# Tuning an antibody against a helix and strand of acylphosphatase

A tryptophan on a helix is the most distinctive residue of this site on acylphosphatase from Gammaproteobacteria. The same helix carries glutamates, a methionine and a glutamine, and the site extends onto neighbouring strands.

Target sequence: MAAIIKKAIVKGRVQGVFYRASTREKALSLELCGYAKNLSDGSVEVLAQGEGDKVEELMQWLWTGSPASDVSAVTLLETVEEPGFTSFTTA

Starting antibody Fv: VH: EVQLVQSGAEVKKPGESLKISCKGSGYTSTYAFFGWVRQMPGKGLEWMGLIQVAKGYIEYSPSFQGQVTISADKSITTAYLQWSSLKASDTAMYYCARVPLVLGGALGSWGQGTLVTVSS VL: DIVMTQTPLSSPVTLGQPASISCRSSQSLDEPGVIRRFSWLQQRPGQPPRLLIYEVSNRASGVPDRFSGSGAGTDFTLKISRVEAEDVGVYYCMQSLQQPYTFGGGTKVEIK

Structure prediction before any mutation:
């Protein structure tokens, strides 16, 4: 299956609770590339690239997040196709 | 391809309890969202609510809040719809559906339905 | 709750001719930069519903290209360019912008 790219904004208590690190761990277990990035408004931006079913699983998992997190919303953004990422990073 | 397998048709009397099931097959993630939809005989579709199996997160449509219980068993990736006391007006077809986030919450896969008949 | 209003209620069409179904929502379904949460379902006689169109205009897997969706804001349209016998059934629009998700009342497509 061709790779897809999806981006989501995660809101709630999601900064300072290891959310980005947990997201990276989950994404690597699914063989996904992209990033998890803290935004100035307290949300986390997650971009995932890879096999469609694996991207969907990550997006679903974002509602769970890290043990200390408390997710209130996961909102998917319009997809912009870009050249591939080679890793999954945090910022 | 994800398949949703629902439990079989039920014939019940008013006041009886009932629990029907919807099981994801294949490589179904335990993080999946399952939705429940009612279709009364000859009528359209009505959203009842959804559950995320792994977290137990549940949203009910206001019309069904307190009327049914949505639950799940994450060990077998199964969602449930349950009545403590059935009414004749609960006679309907009940569908489960997957709610994929990458499709904007569109109902991508459907079970075959469970017909529930409640009559004296 | 977001009310979804479909027209017509019934659409008898001659085989091979086009059909058009409209759906109007009681509030805009658009959010800037966010994927569009509007879809079309098809329910053939005696069968469960199936996903036809997601995100306003994207055909689901296995859906023929004679089906197309369009729209924005509060106004959405499903078109069938050349109706075939297998297209008989009831079509529903659906919003997934907010809970509770809501459906249109349905449009019955039949061959006349």
């Amino acid at each position: 299956m061709a790779a897809i790219i999806k981006k989501a904004i995660v809101k709630g208590r999601v900064q300072g609770v290891f959310y980005r690190a947990s997201t990276r761990e989950k994404a690597l277990s699914l063989e996904l590339c992209g990033y998890a990035k803290n935004l100035s408004d307290g949300s986390v931006e997650v971009l995932a690239q890879g096999e469609g079913d694996k991207v969907e699983e990550l997006m679903q998992w974002l509602w769970t997040g890290s043990p200390a997190s408390d997710v209130s919303a996961v909102t998917l953004l319009e997809t912009v196709e870009e050249p591939g990422f080679t890793s999954f990073t945090t910022a | 391809e994800v398949q949703l397998v629902q439990s079989g048709a039920e014939v019940k009397k008013p006041g009886e309890s009932l629990k029907i099931s919807c099981k994801g097959s294949g490589y179904t993630s335990t993080y999946a969202f399952f939705g429940w939809v009612r279709q009364m005989p000859g009528k359209g579709l009505e959203w009842m609510g959804l559950i995320q199996v792994a977290k137990g997160y549940i949203e009910y449509s206001p019309s069904f809040q307190g009327q049914v219980t949505i639950s799940a068993d994450k060990s077998i990736t199964t969602a449930y719809l349950q009545w403590s006391s059935l009414k004749a007006s609960d006679t309907a077809m009940y569908y489960c559906a997957r709610v994929p986030l990458v499709l904007g919450g569109a109902l991508g896969s459907w079970g075959q339905g469970t017909l529930v008949t409640v009559s004296s | 709750d977001i009310v979804m209003t479909q027209t017509p209620l019934s659409s008898p069409v001659t085989l091979g001719q086009p059909a058009s179904i409209s759906c109007r929502s009681s509030q805009s379904l658009d959010e800037p930069g966010v994927i569009r949460r509007f879809s079309w379902l098809q329910q053939r006689p005696g069968q469960p519903p199936r996903l036809l169109i997601y995100e306003v205009s994207n055909r689901a897997s296995g859906v023929p290209d004679r089906f197309s969706g369009s729209g924005a804001g509060t106004d959405f349209t499903l078109k069938i360019s050349r109706v075939e016998a297998e297209d008989v059934g009831v079509y529903y629009c659906m919003q997934s912008l907010q809970q509770p998700y809501t459906f249109g009342g349905g449009t019955k497509v039949e061959i006349k």

Heavy and light chain residues carry the prefixes H: and L:, while target residues, such as that tryptophan, Trp63, have none. Numbering is sequential along each chain and follows no antibody scheme. Every structure and every effect on binding described here comes from computation, with no experiment behind it.

At the start, the heavy chain loops cover the helix from Glu56 to Trp63, with CDR-H3 also reaching Lys6 and Leu76. CDR-L1 runs alongside Thr75 to Glu78. Each round mutates the best design so far and is compared with it.

## Round 1

The mutations are H:serine 29 to threonine in CDR-H1 and L:isoleucine 35 to valine in CDR-L1. The serine rests on Glu57, while the isoleucine pairs its backbone with Leu76 and lies against Leu76 and Leu77. Predicted affinity is lower, so the starting design stays.

H:Thr29 has no lasting contact, whereas L:Val35 keeps the old contacts and adds Glu78. Nearby, H:Val102 leaves Leu76. Poorer heavy chain packing may be the cost, but neither mutation can be singled out.

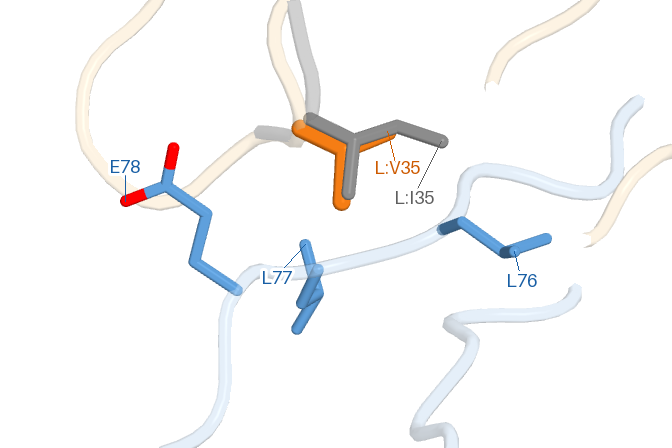
L:isoleucine 35 to valine beside Leu76, Leu77 and Glu78, with the old side chain gray, the new one orange and target residues blue. Throughout, dashed lines are the polar contacts of just the one model drawn; the text counts only contacts that most of the models share.

## Round 2

H:glutamine 52 to tyrosine in CDR-H2 comes with H:valine 102 to threonine in CDR-H3. The glutamine hydrogen-bonds to the Gln60 backbone. The valine touches Lys6, Glu56 and Leu76, and its backbone bonds to Glu56. The result is a predicted gain, and both mutations carry forward.

H:Tyr52 keeps the Gln60 bond, lies against Gln60 and Trp63, and bonds to the backbone and side chain of Thr64. H:Thr102 adds a side-chain bond to Glu56 and trades Leu76 for Val55 and Met59. Either could help: tyrosine spans more of the helix, and threonine offers the carboxylate a hydroxyl while staying close to valine's size.

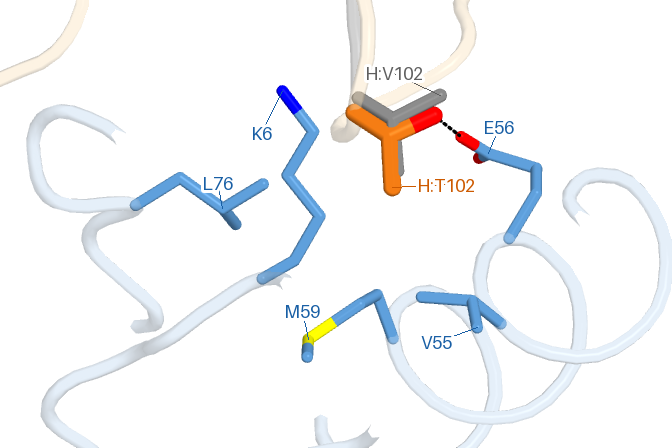
H:valine 102 to threonine among Lys6, Val55, Glu56, Met59 and Leu76.

## Round 3

This round combines H:leucine 101 to phenylalanine with H:threonine 102 to valine. The leucine sits among Met59, Gln60 and Leu76, the threonine among Lys6, Val55, Glu56 and Met59. The pair is predicted to weaken binding sharply and is dropped.

H:Phe101 exchanges Gln60 for Trp63 and Val74, while H:Val102 loses Met59 and the side-chain bond to Glu56. The missing hydroxyl probably matters, though the differently seated ring may also cost something.

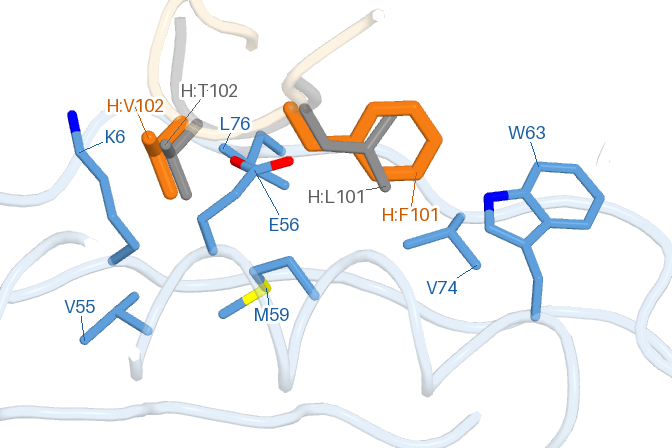
H:threonine 102 to valine and H:leucine 101 to phenylalanine, with Glu56, Met59, Trp63 and Val74.

## Round 4

Next come H:tyrosine 57 to arginine, at a CDR-H2 position touching Trp63, and H:leucine 101 to tyrosine, at the contact with Met59, Gln60 and Leu76. They give a predicted loss, and neither is kept.

H:Arg57 still touches Trp63. H:Tyr101 hydrogen-bonds to Trp63 and reaches Val74 but leaves Met59 and Gln60, and H:Thr102 loses Met59 too. The new bond apparently does not repay the lost packing around the methionine.

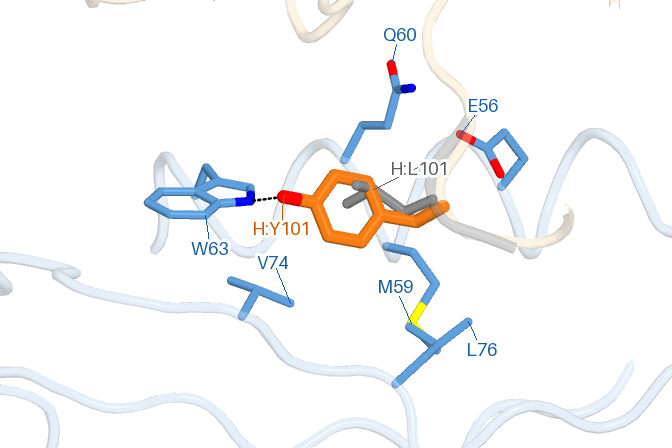
H:leucine 101 to tyrosine near Met59, Gln60, Trp63, Val74 and Leu76.

## Round 5

H:tyrosine 31 to asparagine replaces a CDR-H1 ring lying on Trp61 and Thr64, and L:arginine 36 to threonine replaces a residue that only grazes Glu78. This is predicted to impair binding, so both are discarded.

H:Asn31 retains Trp61 and bonds to Thr64, L:Thr36 makes no stable contact, and H:Ser29 slips off Glu57. Less aromatic surface or less positive charge near Glu78 could be responsible.

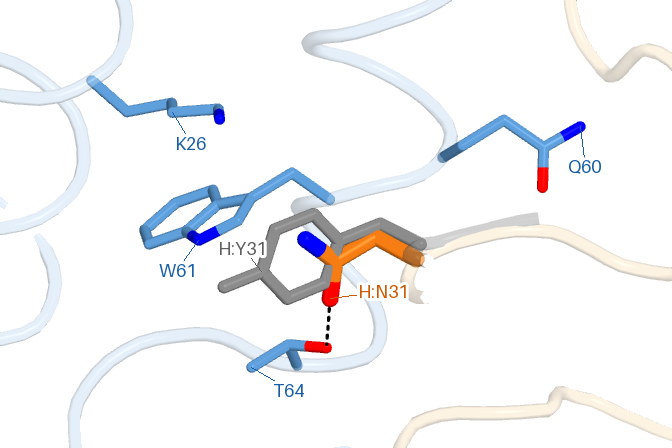
H:tyrosine 31 to asparagine with Lys26, Gln60, Trp61 and Thr64.

## Round 6

Both mutations lie in CDR-H3: H:arginine 98 to serine and H:threonine 102 to lysine. The arginine brushes Gln60, and the threonine holds Glu56 through backbone and hydroxyl. Predicted affinity is much lower, and the best design so far stands.

H:Ser98 is clear of the target. H:Lys102 merely leans on Glu56, without hydrogen bonds, and new CDR-H1 bonds to Asp53 and Lys26 do not rescue the design. Opposite charge alone seems a poor substitute for a well-placed donor.

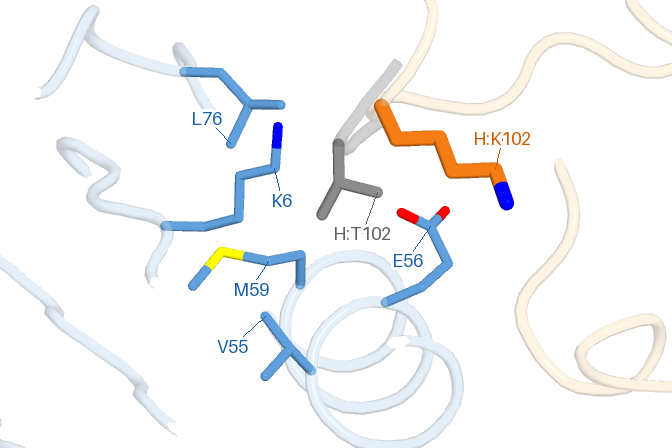
H:threonine 102 to lysine beside Lys6, Val55, Glu56 and Met59.

## Round 7

Here H:leucine 101 to glutamine joins H:threonine 102 to tryptophan. Each old residue touches Met59 and bonds to Glu56 through its backbone. A large predicted loss rules the pair out.

H:Gln101 touches only Trp63. H:Trp102 reaches Ile4 and bonds to Glu56 through its side chain, and H:Arg98 gains a salt bridge to that glutamate. However, neither mutated position keeps Met59 or its backbone bond, which suggests that the loop no longer seats closely.

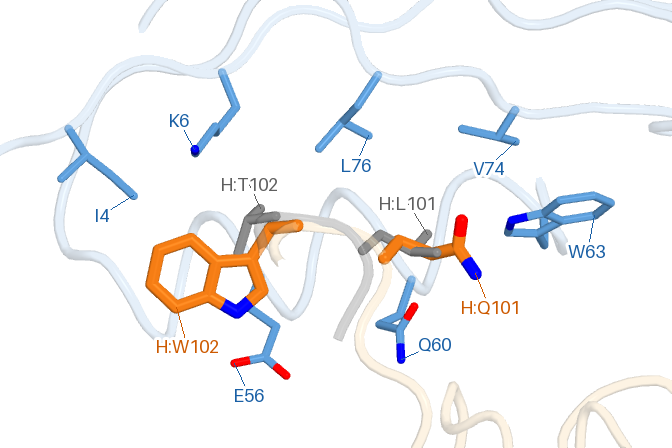
H:threonine 102 to tryptophan and H:leucine 101 to glutamine, with Ile4, Lys6, Glu56 and Trp63.

## Round 8

H:lysine 55 to isoleucine alters a CDR-H2 contact with Thr64, and H:threonine 102 to tyrosine alters the residue between Lys6, Val55, Glu56 and Met59. Together they are predicted to impair binding severely and are not kept.

H:Ile55 hardly reaches Thr64. H:Tyr102 lies on Ile4, Lys6 and Glu56, giving up Val55, Met59 and the hydrogen bonds. Its hydroxyl is probably too far from the backbone to do the job of threonine's.

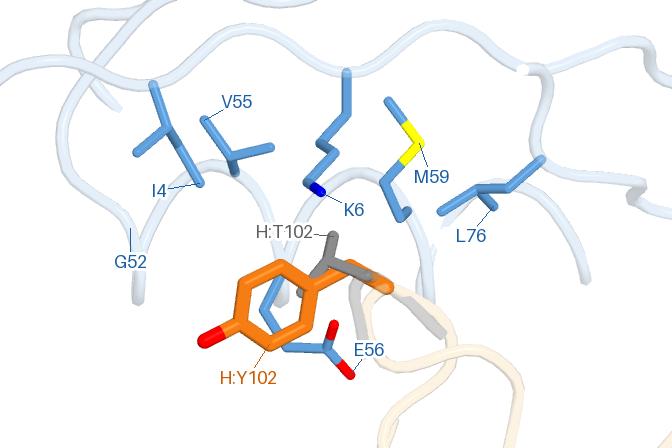
H:threonine 102 to tyrosine near Ile4, Lys6, Val55, Glu56 and Met59.

## Round 9

The mutations are H:valine 99 to tryptophan and L:isoleucine 35 to phenylalanine. The valine's backbone bonds to Gln60. The isoleucine pairs with the Leu76 backbone and touches Leu76 through Glu78. Predicted affinity is far lower, so neither carries forward.

H:Trp99 preserves its bond, but L:Phe35 loses Leu76 entirely. Although L:Arg37 picks up the Leu76 backbone, L:Val34 leaves Thr75 and the salt bridge from L:Glu55 to Lys6 breaks. Added bulk at either position may push the light chain out of place.

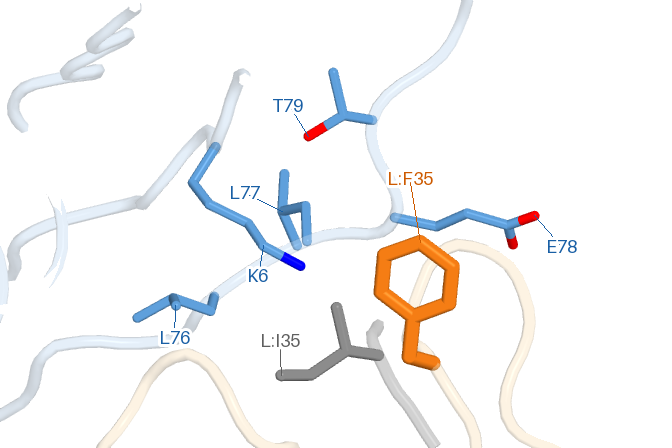
L:isoleucine 35 to phenylalanine with Lys6, Leu76, Leu77 and Glu78.

## Round 10

H:tyrosine 31 to glutamine is paired with H:threonine 102 to arginine. The tyrosine contacts Trp61 and Thr64, and the threonine bonds to Glu56 beside Val55 and Met59. The predicted loss is large, and the pair is set aside.

H:Gln31 touches Gln60 and Trp61 and bonds to Thr64. H:Arg102 keeps the backbone bond to Glu56 but loses the side-chain bond, Val55 and Met59. As with lysine, a long cation seems unable to use the nearby acid well.

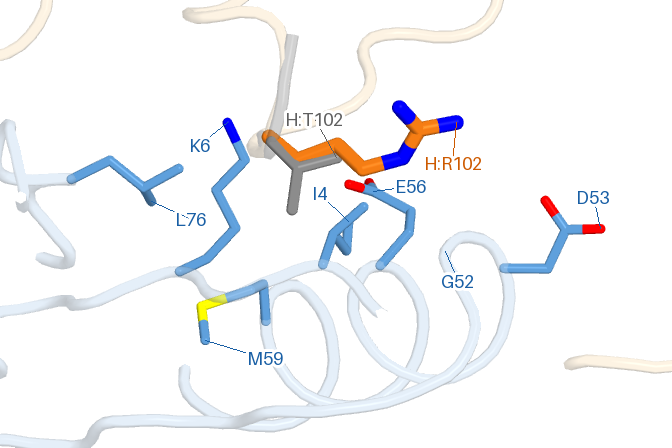
H:threonine 102 to arginine beside Lys6, Asp53, Glu56 and Met59.

## Round 11

H:tyrosine 52 to leucine changes the residue spanning Gln60, Trp63 and Thr64, while L:valine 34 to threonine changes one resting on Thr75. The combination is predicted to weaken binding greatly and is dropped.

L:Thr34 still touches Thr75, but H:Leu52 retains only Trp63, with no hydrogen bonds. The heavy chain mutation is the likelier cause, since leucine offers hydrophobic surface but nothing for the helix's polar groups.

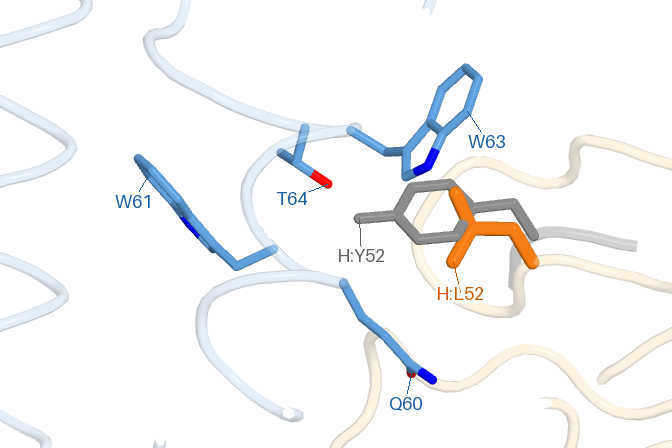
H:tyrosine 52 to leucine with Gln60, Trp61, Trp63 and Thr64.

## Round 12

This round makes H:tyrosine 27 to histidine and H:proline 100 to threonine. The tyrosine touches and hydrogen-bonds to Glu57, and the proline lies against Glu56. The pair is predicted to strengthen binding and becomes part of the best design so far.

H:His27 has no persistent contact, H:Thr100 still touches Glu56, and H:Tyr31 regains Gln60. These contacts do not explain the gain well. Removing proline might let CDR-H3 settle more comfortably, but that is conjecture.

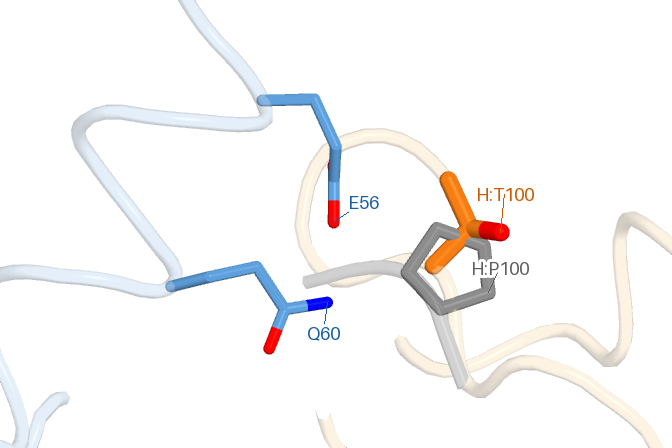
H:proline 100 to threonine beside Glu56 and Gln60.

## Round 13

H:alanine 54 to histidine accompanies H:threonine 102 to histidine. The alanine skims Thr64. The threonine touches Val55 and Met59 and bonds to Glu56, and its backbone now bonds to Lys6 too. Predicted affinity is about the same, so neither is adopted.

H:His54 settles against Thr64. H:His102 gives up Val55 and Met59 and reaches Ile4, but it preserves the hydrogen bonds. Holding Glu56 through both backbone and side chain may be why this ring is tolerated, although H:His54 could be masking a cost.

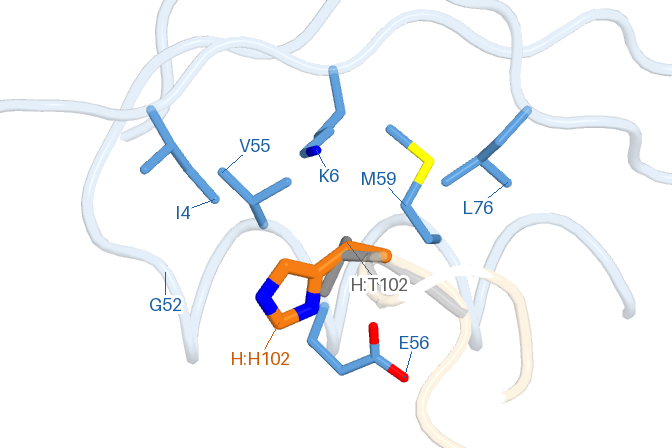
H:threonine 102 to histidine among Ile4, Lys6, Val55, Glu56 and Met59.

## Round 14

The mutations are H:tyrosine 31 to aspartate and H:leucine 101 to valine. The tyrosine covers Gln60, Trp61 and Thr64, the leucine Met59, Gln60 and Leu76. They bring a large predicted loss and are discarded.

H:Asp31 keeps the same neighbours and bonds to Thr64, while H:Val101 falls short of Leu76. Reduced hydrophobic packing may hurt, as may a new negative charge facing a helix that already carries glutamates.

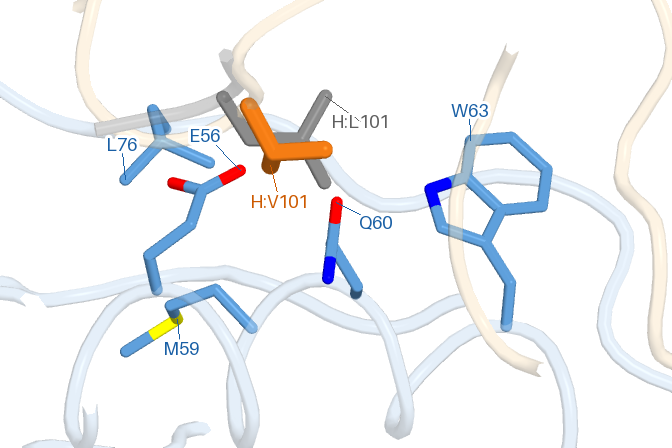
H:leucine 101 to valine with Glu56, Met59, Gln60 and Leu76.

## Round 15

H:serine 29 to asparagine comes with H:lysine 55 to histidine. The serine now only grazes Glu57, and the lysine rests on Thr64. Predicted binding is essentially unchanged, and the best design so far stays.

H:Asn29 touches and hydrogen-bonds to Glu57, and H:His55 does the same with Thr64. Such bonds at the rim may gain little because they replace bonds to water.

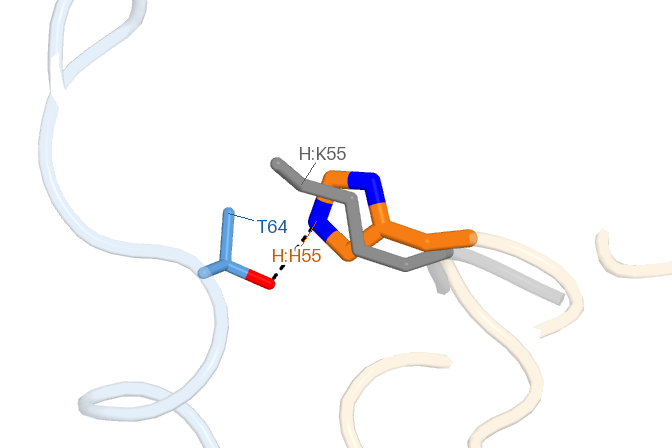
H:lysine 55 to histidine next to Thr64.

## Round 16

H:leucine 101 to valine returns, this time with L:glycine 33 to tyrosine. The leucine contacts Met59, Gln60 and Leu76, and the glycine pairs its backbone with Glu78. Predicted affinity is lower, so both are left behind.

Both new residues keep their predecessors' partners, so the contacts offer no clear explanation. Valine may fill the space less fully than leucine, or tyrosine may strain a backbone shape that suits glycine.

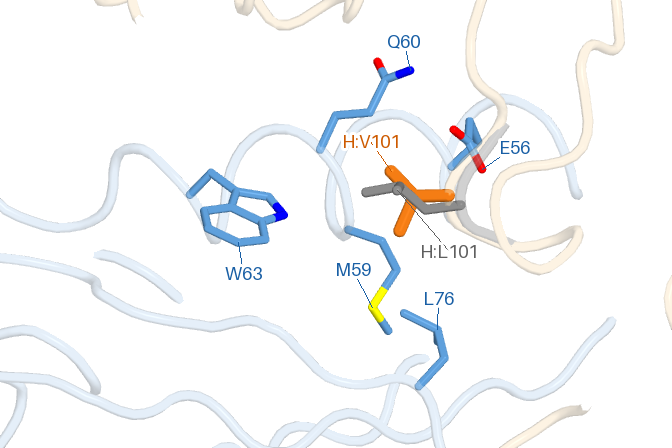
H:leucine 101 to valine near Met59, Gln60, Trp63 and Leu76.

## Round 17

Neighbours in CDR-H1 change together: H:tyrosine 31 to serine and H:alanine 32 to leucine. The tyrosine touches Gln60, Trp61 and Thr64, while the alanine scarcely meets Gln60. There is no appreciable predicted gain or loss, and the pair is not adopted.

H:Ser31 keeps only Trp61, and H:Leu32 takes over the contact with Gln60. The ring therefore appears replaceable, at least when a neighbour supplies some packing.

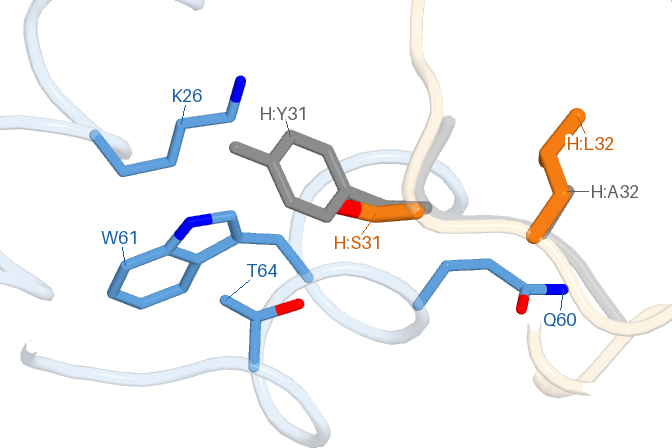
H:tyrosine 31 to serine and H:alanine 32 to leucine, with Lys26, Gln60, Trp61 and Thr64.

## The resulting design and what the target wants

The overall best is the design from round 12, with much higher predicted affinity than the start and a confidently modelled interface. It carries H:glutamine 52 to tyrosine, H:valine 102 to threonine, H:tyrosine 27 to histidine and H:proline 100 to threonine.

Final sequence: VH: EVQLVQSGAEVKKPGESLKISCKGSGHTSTYAFFGWVRQMPGKGLEWMGLIYVAKGYIEYSPSFQGQVTISADKSITTAYLQWSSLKASDTAMYYCARVTLTLGGALGSWGQGTLVTVSS VL: DIVMTQTPLSSPVTLGQPASISCRSSQSLDEPGVIRRFSWLQQRPGQPPRLLIYEVSNRASGVPDRFSGSGAGTDFTLKISRVEAEDVGVYYCMQSLQQPYTFGGGTKVEIK

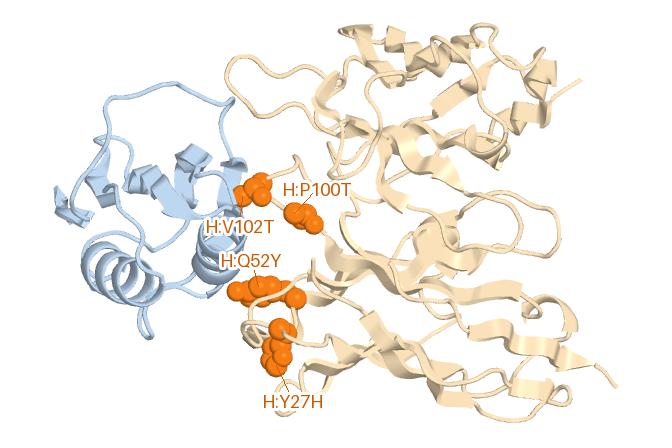
The whole final complex, with the target pale blue, the binder pale orange and the side chains that differ from the start as orange spheres.

Because mutations come in pairs, preferences at single positions are inferences. The predictions favor a CDR-H3 whose backbone bonds to Lys6, Glu56 and Gln60. At H:102 they favor a compact donor that holds Glu56 through side chain and backbone together, meaning threonine, with histidine apparently tolerated. At H:101 they favor leucine, which bridges Met59 and Leu76. At H:52 they favor tyrosine, with its ring on Trp63 and hydrogen bonds to Gln60 and Thr64. H:His27 and H:Thr100 are favored as a pair, for unclear reasons.

In the light chain, the favored arrangement keeps L:Gly33 and L:Ile35 paired with the backbones of Glu78 and Leu76, and L:Glu55 in a salt bridge with Lys6.

The predictions argue against lysine, arginine, tyrosine or tryptophan at H:102, against aromatic, polar or shorter replacements at H:101, against leucine at H:52, and against adding bulk at H:99 and L:35 together. They favor preserving the close fit around Glu56, Met59 and Leu76 over adding hydrogen bonds at the rim.